The target was an HTH gntR-type domain-containing protein from Pseudomonadota.

Target sequence: MADDKTSEPMGPATASERVYREIKRLLMEEYWPRGTHLHPGKIAEMLSITKSSTAVREALYRLLGEGMVAHMEGRGFYVP

Starting antibody Fv, numbered sequentially along each chain: VH: EVKLQESGPSLVKPSQTLSLTCSVTGDSVRRGSWSWIRQFPGNRLEYMGFVKIFGSVYYNPSLKSRISITRDTSKNQYYLDLNSVTTEDTAVYYCANRSLDYWGQGTTVTVSS VL: DIELTQSPATLSVTPGNSVSISCRASQSLTNDEGKQRLFWYQQKSHESPRLLIKYASELESGIPSRFSGSGSGTDFTLSINSVETEDLAVYFCQQDYDSPLTFGGGTKLEIK

Predicted starting complex, target first:
């Protein structure tokens, strides 16, 4: 499911790194239109991550630092 | 409206591979995650696994060495292969989306010599 | 695997009366955001399961309001107020808190 321990018992990739790669690919493939609000909870549901949206938030901050997403006070993360 | 439809053989011999197709209409297989579930005689439901939005998979560990879930986005279909079946694999097989709010009608597969 | 134990296994009811079905999880289904990762399904004879309740208490669109869900953590209840004859079915709880997804053993509701 969304539990990395179950789906990847002894891999080098972490839950956070896997989530980052999946969100980055969605952005590169323009899955979300420009201006779309990137709500961590909704993205977690889409990616079948059921325990926590922490990995999604971490991935979004990483992508913010890379310029792939934007962030605005009061609006949160969005597709630039 | 999303609709899912299972197809495949209803009788499979022991040791063979059970192969099923799920045809999806009203949504894109490429843009979603898609599941297989089975129901044994006596009503017990078992979640078998799913294929994710980019084609990677999750399999129930109870089936890990025997199960394969694949997709063909050009046909808007996804598939179940279950290897080395025994009579214990006799069940109704369902396809469904990942959130399990859209289910196919189910197809009965009997494993018998 | 998270075990879901339903009780009773079977119950019989006269139309118009109310019933409750219990689902107990072997561990808490509350995630870090406070959501109860517990779902209820109805399965009529010769049909696929139908989603009734999401997140323990959220009624699925199109489901009659006589169905309701409650509970948190490890203990959950599906309630049917004023049971109707069409409610004859097997009812299942299901969790997606942790892999693999698991279902309860089912509760068969019979109508007298």
């Amino acid at each position: 499911m969304a539990d990395d321990k179950t789906s990847e018992p002894m891999g080098p990739a972490t839950a956070s790194e896997r989530v980052y790669r999946e969100i980055k690919r969605l952005l590169m493939e323009e899955y979300w239109p420009r201006g779309t609000h990137l709500h961590p909870g909704k993205i977690a549901e889409m990616l079948s991550i059921t325990k926590s949206s922490t990995a999604v938030r971490e991935a979004l901050y990483r992508l913010l630092g890379e310029g792939m997403v934007a962030h605005m006070e009061g609006r949160g993360f969005y597709v630039p | 409206e999303v609709k899912l439809q299972e197809s495949g053989p209803s009788l499979v011999k022991p040791s063979q591979t059970l192969s099923l197709t799920c045809s999806v209409t009203g949504d894109s297989v490429r843009r979603g995650s898609w599941s297989w579930i089975r129901q044994f005689p006596g009503n017990r439901l078992e979640y078998m696994g799913f294929v994710k939005i980019f084609g990677s998979v999750y399999y129930n560990p109870s089936l890990k060495s025997r199960i394969s879930i694949t997709r063909d986005t050009s046909k808007n279909q996804y598939y179940l292969d279950l290897n080395s079946v025994t009579t214990e694999d006799t069940a109704v097989y369902y396809c469904a989306n990942r959130s399990l709010d859209y289910w196919g009608q189910g197809t009965t597969v009997t494993v018998s010599s | 695997d998270i075990e879901l134990t339903q009780s009773p296994a079977t119950l019989s009811v006269t139309p118009g009366n109310s019933v409750s079905i219990s689902c107990r999880a072997s561990q808490s289904l509350t995630n870090d955001e406070g959501k109860q990762r517990l779902f209820w399904y109805q399965q009529k004879s010769h049909e696929s399961p139908r989603l009734l309740i999401k997140y323990a208490s959220e009624l699925e669109s199109g489901i009659p309001s006589r169905f309701s869900g409650s509970g948190s953590g490890t203990d959950f209840t599906l309630s049917i107020n004023s049971v109707e004859t069409e409610d004859l079915a097997v009812y299942f709880c299901q969790q997606d808190y942790d892999s693999p997804l698991t279902f309860g053993g089912g509760t068969k509701l019979e109508i007298k």

All structures and effects on binding described here came from prediction, and none from laboratory measurement.

The first mutant carried L:p.Asp96Thr, and its predicted affinity fell sharply (L: and H: mark the light and heavy chains; target residues have no prefix). L:Asp96, in CDR-L3, had hydrogen-bonded through its backbone to Thr50, whereas the mutant could not be placed reliably on the target. Threonine has the same backbone groups, so its branched side chain may have disturbed the shape of the loop.

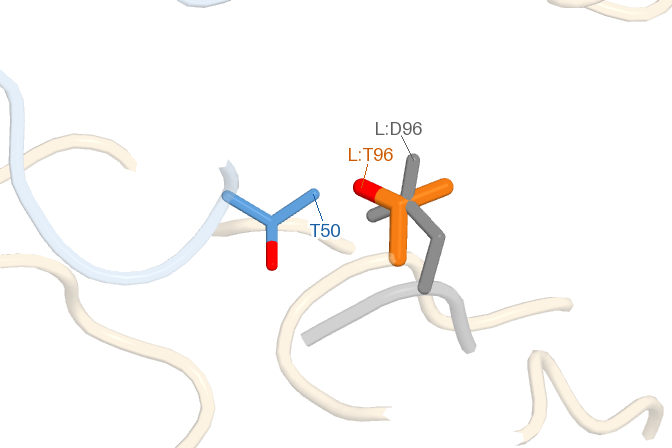
L:p.Asp96Thr near Thr50, with the old side chain in gray, the new one in orange and target residues in blue. Each close-up shows one of several predicted models, with close polar atoms joined by dashes; only those that persist from model to model count as bonds in the text.

The H:p.Phe54Ser + L:p.Arg37Lys + L:p.Asp96Asn + L:p.Leu101Phe mutant was predicted to be a far poorer binder than the working design, still the starting sequence. H:Phe54 had rested against Arg25, Leu26 and Glu29, while L:Arg37 had formed a salt bridge with Glu45 and lain against Thr50. No dependable complex emerged, and no single substitution could be blamed.

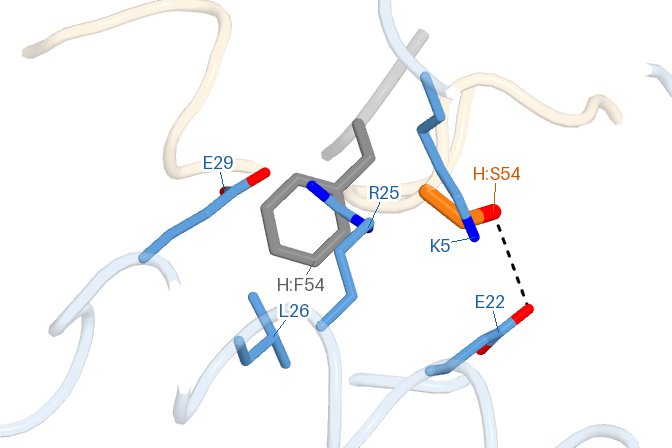
H:p.Phe54Ser with Lys5, Glu22, Arg25, Leu26 and Glu29.

In the computational screen, H:p.Phe54Val was predicted to strengthen binding, and it entered the working design. This CDR-H2 position kept its contact with Leu26 and exchanged Arg25 and Glu29 for Glu22. The antibody shifted, bringing H:Arg30 into a salt bridge with Glu29 and H:Ile53 against Met46. A smaller hydrophobic side chain probably let the loop settle more closely on the target's helix.

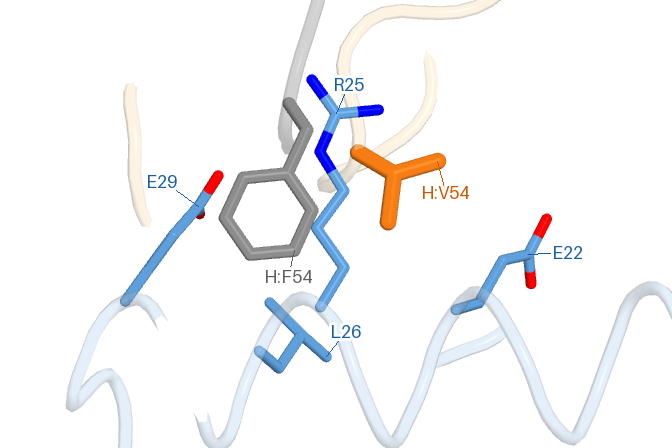
H:p.Phe54Val with Glu22, Arg25, Leu26 and Glu29.

H:p.Arg98Leu, in CDR-H3, left predicted binding about the same and was not retained. The arginine had by now only grazed Ser48 and Thr50; leucine packed against Ser48 as the pose shifted. The positive charge was apparently dispensable here.

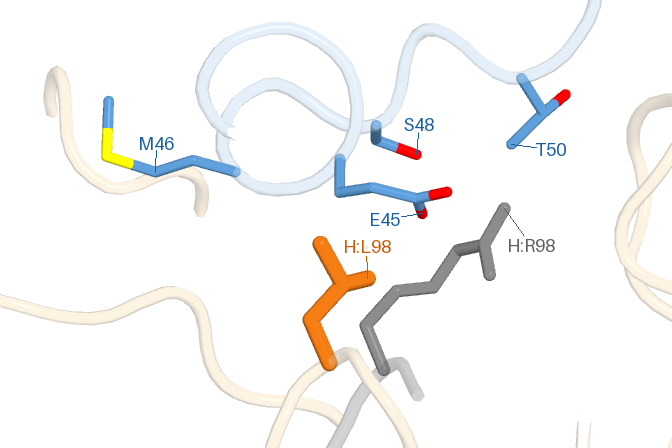
H:p.Arg98Leu with Glu45, Met46, Ser48 and Thr50.

The combination H:p.Lys52Arg + H:p.Ser56Thr + H:p.Val57Pro + H:p.Arg98Leu favored binding in the model, and all four were carried forward. H:Arg52 formed a salt bridge with Asp4, although, like the lysine, it lay near the similarly charged Arg18. H:Thr56 and H:Pro57 brushed Glu22 and Ser7, and H:Leu98 again met Ser48. Elsewhere, H:Ile53 gained contact with Leu26, H:Val54 with Arg25 and L:Asp96 with Thr50. Because the leucine alone had been neutral, the CDR-H2 substitutions probably contributed.

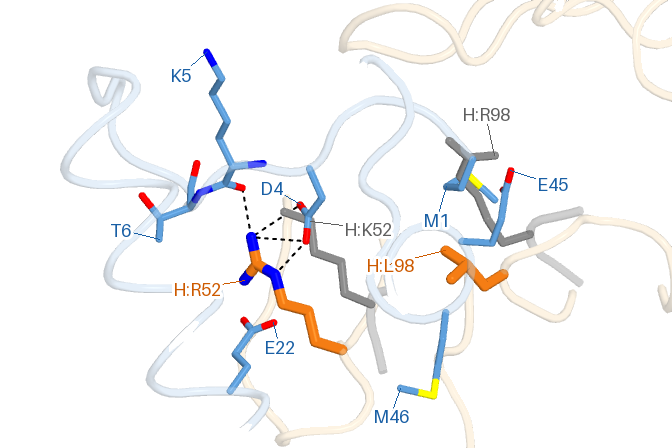
H:p.Lys52Arg and H:p.Arg98Leu with Met1, Asp4, Lys5, Thr6, Glu22, Glu45 and Met46.

For H:p.Arg52Lys + H:p.Leu98Arg + L:p.Glu33Asp + L:p.Leu101Val, the computed verdict was a large loss. It reversed two recent substitutions and shortened L:Glu33, a CDR-L1 residue that had touched Ser52 and hydrogen-bonded to Ser53. With no reliable pose, the cause remained unclear.

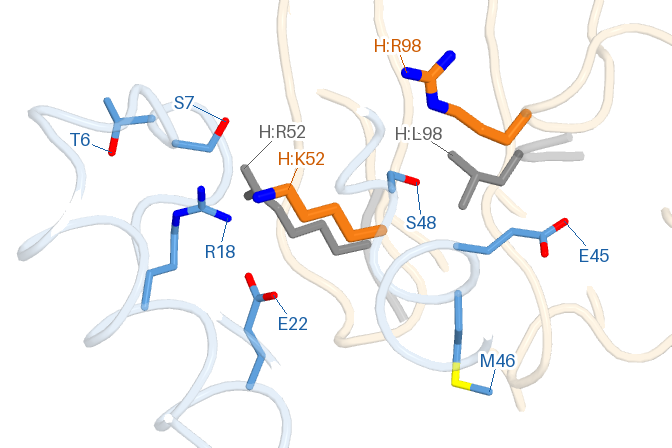
H:p.Arg52Lys and H:p.Leu98Arg with Thr6, Ser7, Arg18, Glu22, Glu45, Met46 and Ser48.

With H:p.Thr56Asn + H:p.Leu98Ala + L:p.Arg37Ser + L:p.Ser99Tyr, predicted affinity dropped steeply, and the placement was uncertain. Serine could not preserve the salt bridge from L:Arg37 to Glu45, and alanine offered Ser48 less surface than leucine. Either might have mattered.

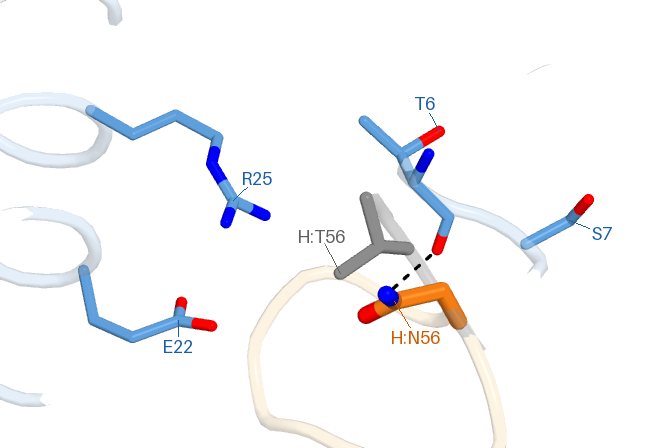
H:p.Thr56Asn with Thr6, Ser7, Glu22 and Arg25.

The H:p.Asp101Lys + L:p.Glu33Asp + L:p.Ser99Gly + L:p.Leu101Val mutant was a better predicted binder and became the working design. L:Asp33 preserved the glutamate's contacts with Ser52 and Ser53. In CDR-L3, two positions that had lacked stable contacts now reached the target's N-terminus: L:Val101 packed against Met1, and L:Gly99 grazed Lys5. L:Asp96 also no longer lay near the like charge of Glu45, while H:Lys101 made no lasting contact. Credit could not be divided, but L:Asp33 and L:Val101, both present in an earlier unfavorable combination, were evidently acceptable in this setting.

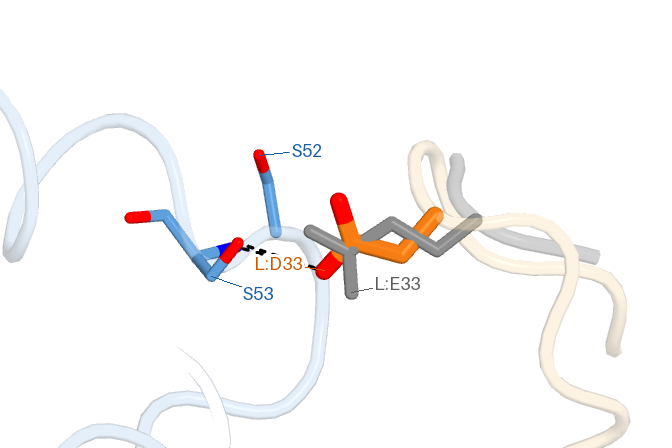
L:p.Glu33Asp with Ser52 and Ser53.

In the screen, L:p.Tyr97Gln was predicted to weaken binding greatly, and no credible complex was obtained. L:Tyr97 had hydrogen-bonded through its backbone to Thr50 and lain against Lys51. An aromatic ring offers a broad surface to the aliphatic part of lysine, which the flexible, polar glutamine probably could not replace.

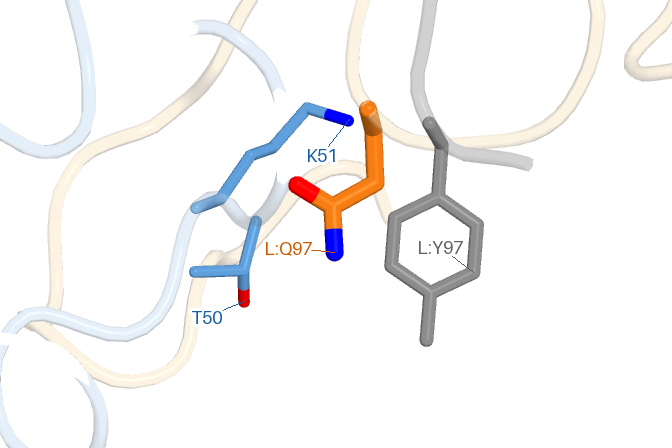
L:p.Tyr97Gln with Thr50 and Lys51.

H:p.Phe50Asn + H:p.Ser99Tyr + L:p.Asp32Glu + L:p.Arg37Ser severely impaired modelled binding and left the pose unresolved. H:Phe50 had contacted Ser48, L:Asp32 had paired backbone to backbone with Lys51 and touched Ser52, and L:Arg37 had bridged to Glu45. Several supports around one target loop were thus altered at once.

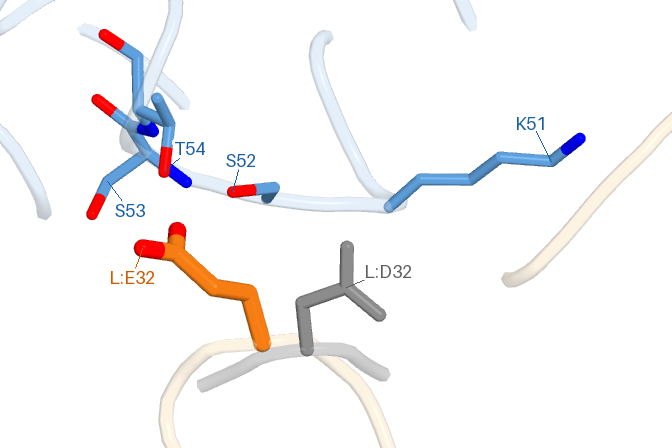
L:p.Asp32Glu, overlaid on the earlier design's pose, with Lys51, Ser52, Ser53 and Thr54.

Within the heavy-chain loops, H:p.Arg52Lys + H:p.Thr56Ser + H:p.Leu98Arg + H:p.Ser99Gly disfavored predicted binding. H:Lys52 formed salt bridges with Asp4 and Glu22, which the arginine lacked in the working design, and H:Arg98 hydrogen-bonded to Ser48. However, the pose shifted, and the contacts of H:Leu98 with Met1, H:Ile53 with Leu26 and H:Val54 with Arg25 were lost. The new polar bonds apparently did not compensate for this packing.

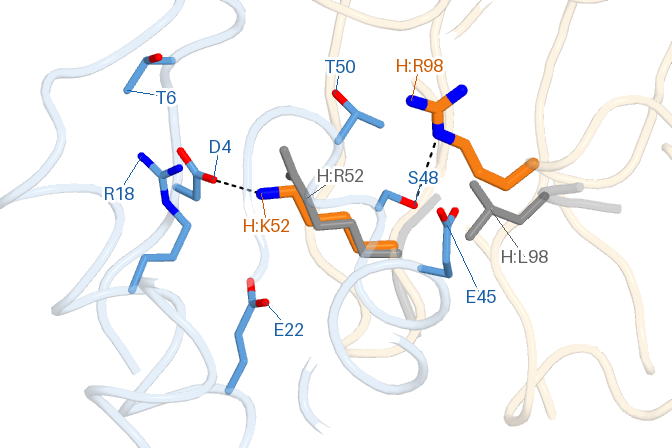
H:p.Arg52Lys and H:p.Leu98Arg with Asp4, Thr6, Arg18, Glu22, Glu45, Ser48 and Thr50.

The computed verdict on H:p.Tyr58His + L:p.Asn31Asp + L:p.Asp96Ser + L:p.Asp98Met was a heavy loss, with no trustworthy pose. H:Tyr58 had lain against Lys5, and L:Asn31 and L:Asp96 had hydrogen-bonded to Thr50. L:Asp98 had formed salt bridges with Lys5 and Lys51, which uncharged methionine could not maintain, although its share of the loss was unknown.

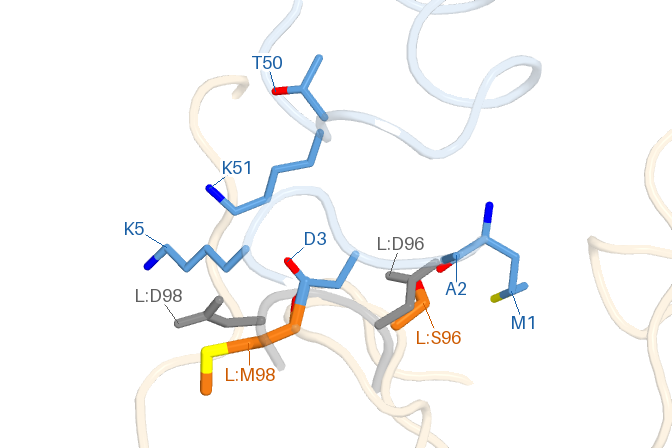
L:p.Asp96Ser and L:p.Asp98Met with Met1, Ala2, Asp3, Lys5, Thr50 and Lys51.

With H:p.Leu98Tyr, predicted affinity worsened. Tyrosine kept the leucine's contact with Ser48 but not with Met1, and the shifted pose separated H:Val54 from Arg25. Since both leucine and the long, flexible arginine had been accommodated here, the rigid ring may have been the difficulty.

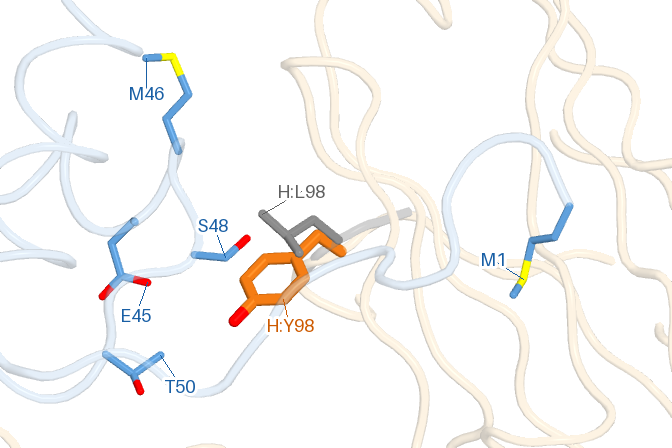
H:p.Leu98Tyr with Met1, Glu45, Met46, Ser48 and Thr50.

The H:p.Arg52Ser + H:p.Leu98Lys + L:p.Arg37Met + L:p.Gly99Asp mutant was predicted to bind far less well than the working design, and it adopted a different pose. H:Ser52 hydrogen-bonded to Glu22, H:Lys98 to the Ser48 backbone, and L:Asp99 paired with Arg18. L:Met37 lay against Lys51, giving up the arginine's contacts with Glu45 and Thr50. The new bonds seemed a poor exchange for the original arrangement.

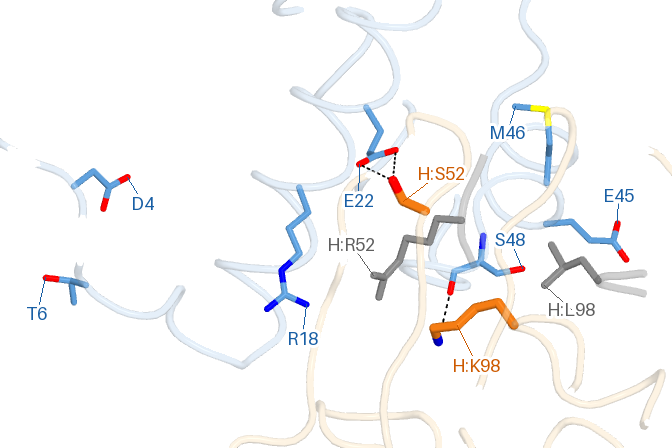
H:p.Arg52Ser and H:p.Leu98Lys with Asp4, Thr6, Arg18, Glu22, Glu45, Met46 and Ser48.

In the screen, H:p.Trp34Ile + H:p.Leu98Lys + H:p.Leu100Pro + L:p.Arg37Met was predicted to weaken binding drastically, and no convincing pose was found. The charge facing Glu45 was again removed. H:Trp34 and H:Leu100 had made no stable target contact, but replacing them could have distorted the heavy-chain loops.

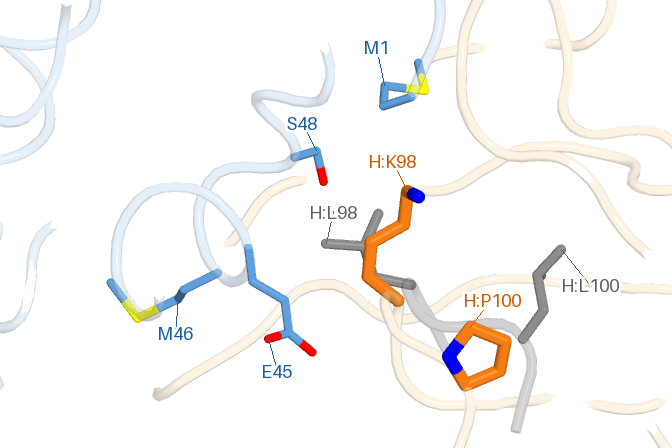
H:p.Leu98Lys and H:p.Leu100Pro with Met1, Glu45, Met46 and Ser48.

H:p.Ser33Ala + H:p.Val54Phe + H:p.Tyr58Phe + L:p.Val101Leu greatly impaired predicted binding, leaving the placement in doubt. It restored larger residues where H:Val54 had fitted against Glu22, Arg25 and Leu26, and L:Val101 against Met1. Crowding was plausible, given the earlier preference for valine at H:54, but was not isolated here.

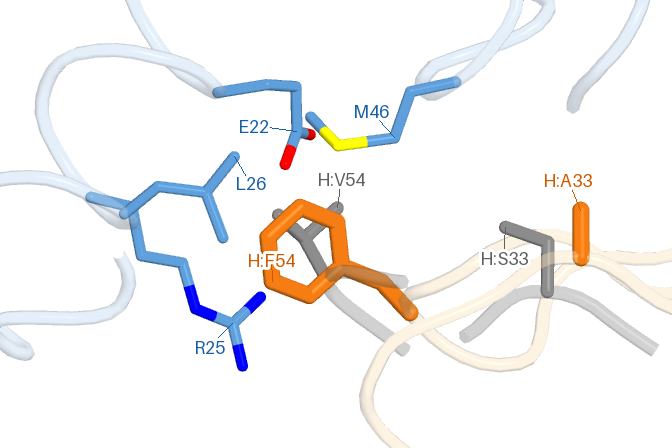
H:p.Val54Phe and H:p.Ser33Ala with Glu22, Arg25, Leu26 and Met46.

Within the binding loops, H:p.Arg31Val + H:p.Arg52Ser + H:p.Ser99Ala + L:p.Asp32Asn strongly disfavored computed binding. H:Arg31, in CDR-H1, had both packed against and hydrogen-bonded to Tyr31, and L:Asp32 had held Lys51 and Ser52. Valine lacks arginine's reach and side-chain donors, but without a dependable complex this explanation stayed tentative.

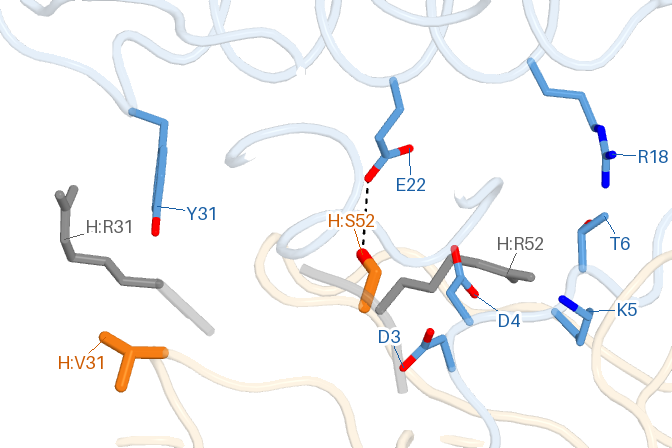
H:p.Arg52Ser and H:p.Arg31Val with Asp3, Asp4, Lys5, Thr6, Arg18, Glu22 and Tyr31.

For H:p.Phe50Lys + H:p.Val54Ile + L:p.Asp96Lys + L:p.Gly99Ser, the predicted verdict was a large loss, again without a reliable pose. Positive charges replaced H:Phe50 beside Ser48 and L:Asp96 beside Met1 and Thr50, where long lysines may have fitted poorly. The modest enlargement at H:54 could not be judged separately.

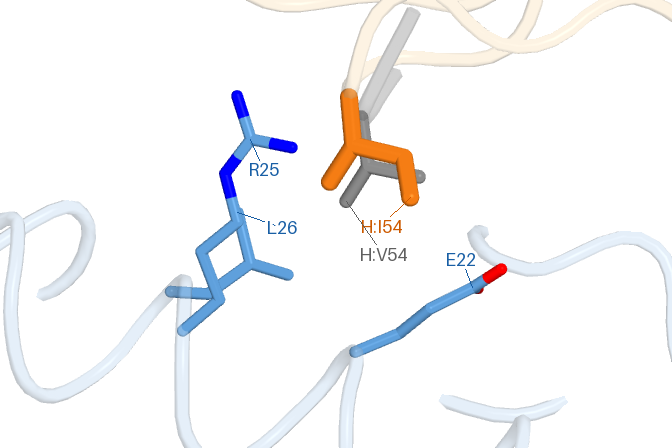
H:p.Val54Ile, overlaid on the earlier design's pose, with Glu22, Arg25 and Leu26.

The best design overall was therefore the eighth mutant, predicted to bind far better than the start, with a confidently modelled interface. It carried H:p.Lys52Arg + H:p.Phe54Val + H:p.Ser56Thr + H:p.Val57Pro + H:p.Arg98Leu + H:p.Asp101Lys + L:p.Glu33Asp + L:p.Ser99Gly + L:p.Leu101Val.

Final sequence: VH: EVKLQESGPSLVKPSQTLSLTCSVTGDSVRRGSWSWIRQFPGNRLEYMGFVRIVGTPYYNPSLKSRISITRDTSKNQYYLDLNSVTTEDTAVYYCANLSLKYWGQGTTVTVSS VL: DIELTQSPATLSVTPGNSVSISCRASQSLTNDDGKQRLFWYQQKSHESPRLLIKYASELESGIPSRFSGSGSGTDFTLSINSVETEDLAVYFCQQDYDGPVTFGGGTKLEIK

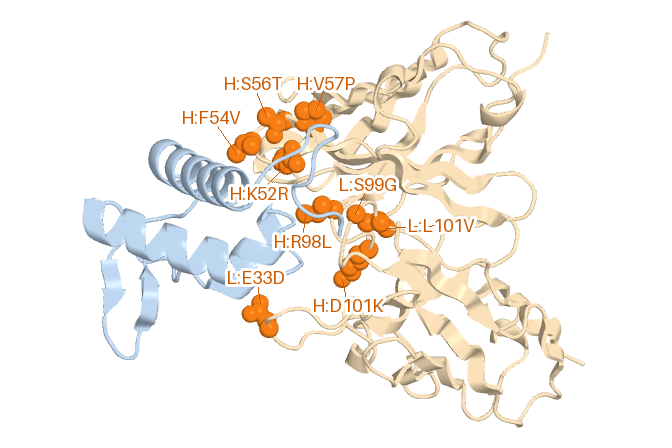
The final complex, with the target in pale blue, the binder in pale orange and side chains differing from the start as orange spheres.

Taken together, the predictions favored a polar light-chain grip on the target from Thr50 to Ser53. Single substitutions supported keeping L:Asp96 and the aromatic L:Tyr97. Combined substitutions, less conclusively, supported L:Asn31 and L:Asp32 along this stretch, an acidic L:Asp98 for Lys5 and Lys51, and L:Arg37 for Glu45. Either acidic residue at L:33 could engage Ser53.

On the heavy chain, the predictions favored compact hydrophobic packing: H:Val54 against Glu22, Arg25 and Leu26, and H:Ile53 against Leu26, Tyr31 and Met46, with H:Arg31 also holding Tyr31. H:Phe50 and H:Leu98 covered Ser48, while H:Leu98 and L:Val101 met Met1. They argued against aromatic bulk at H:54 or H:98, against replacing L:Asp96, L:Tyr97 or L:Arg37, and against gaining salt bridges at the expense of the established packing.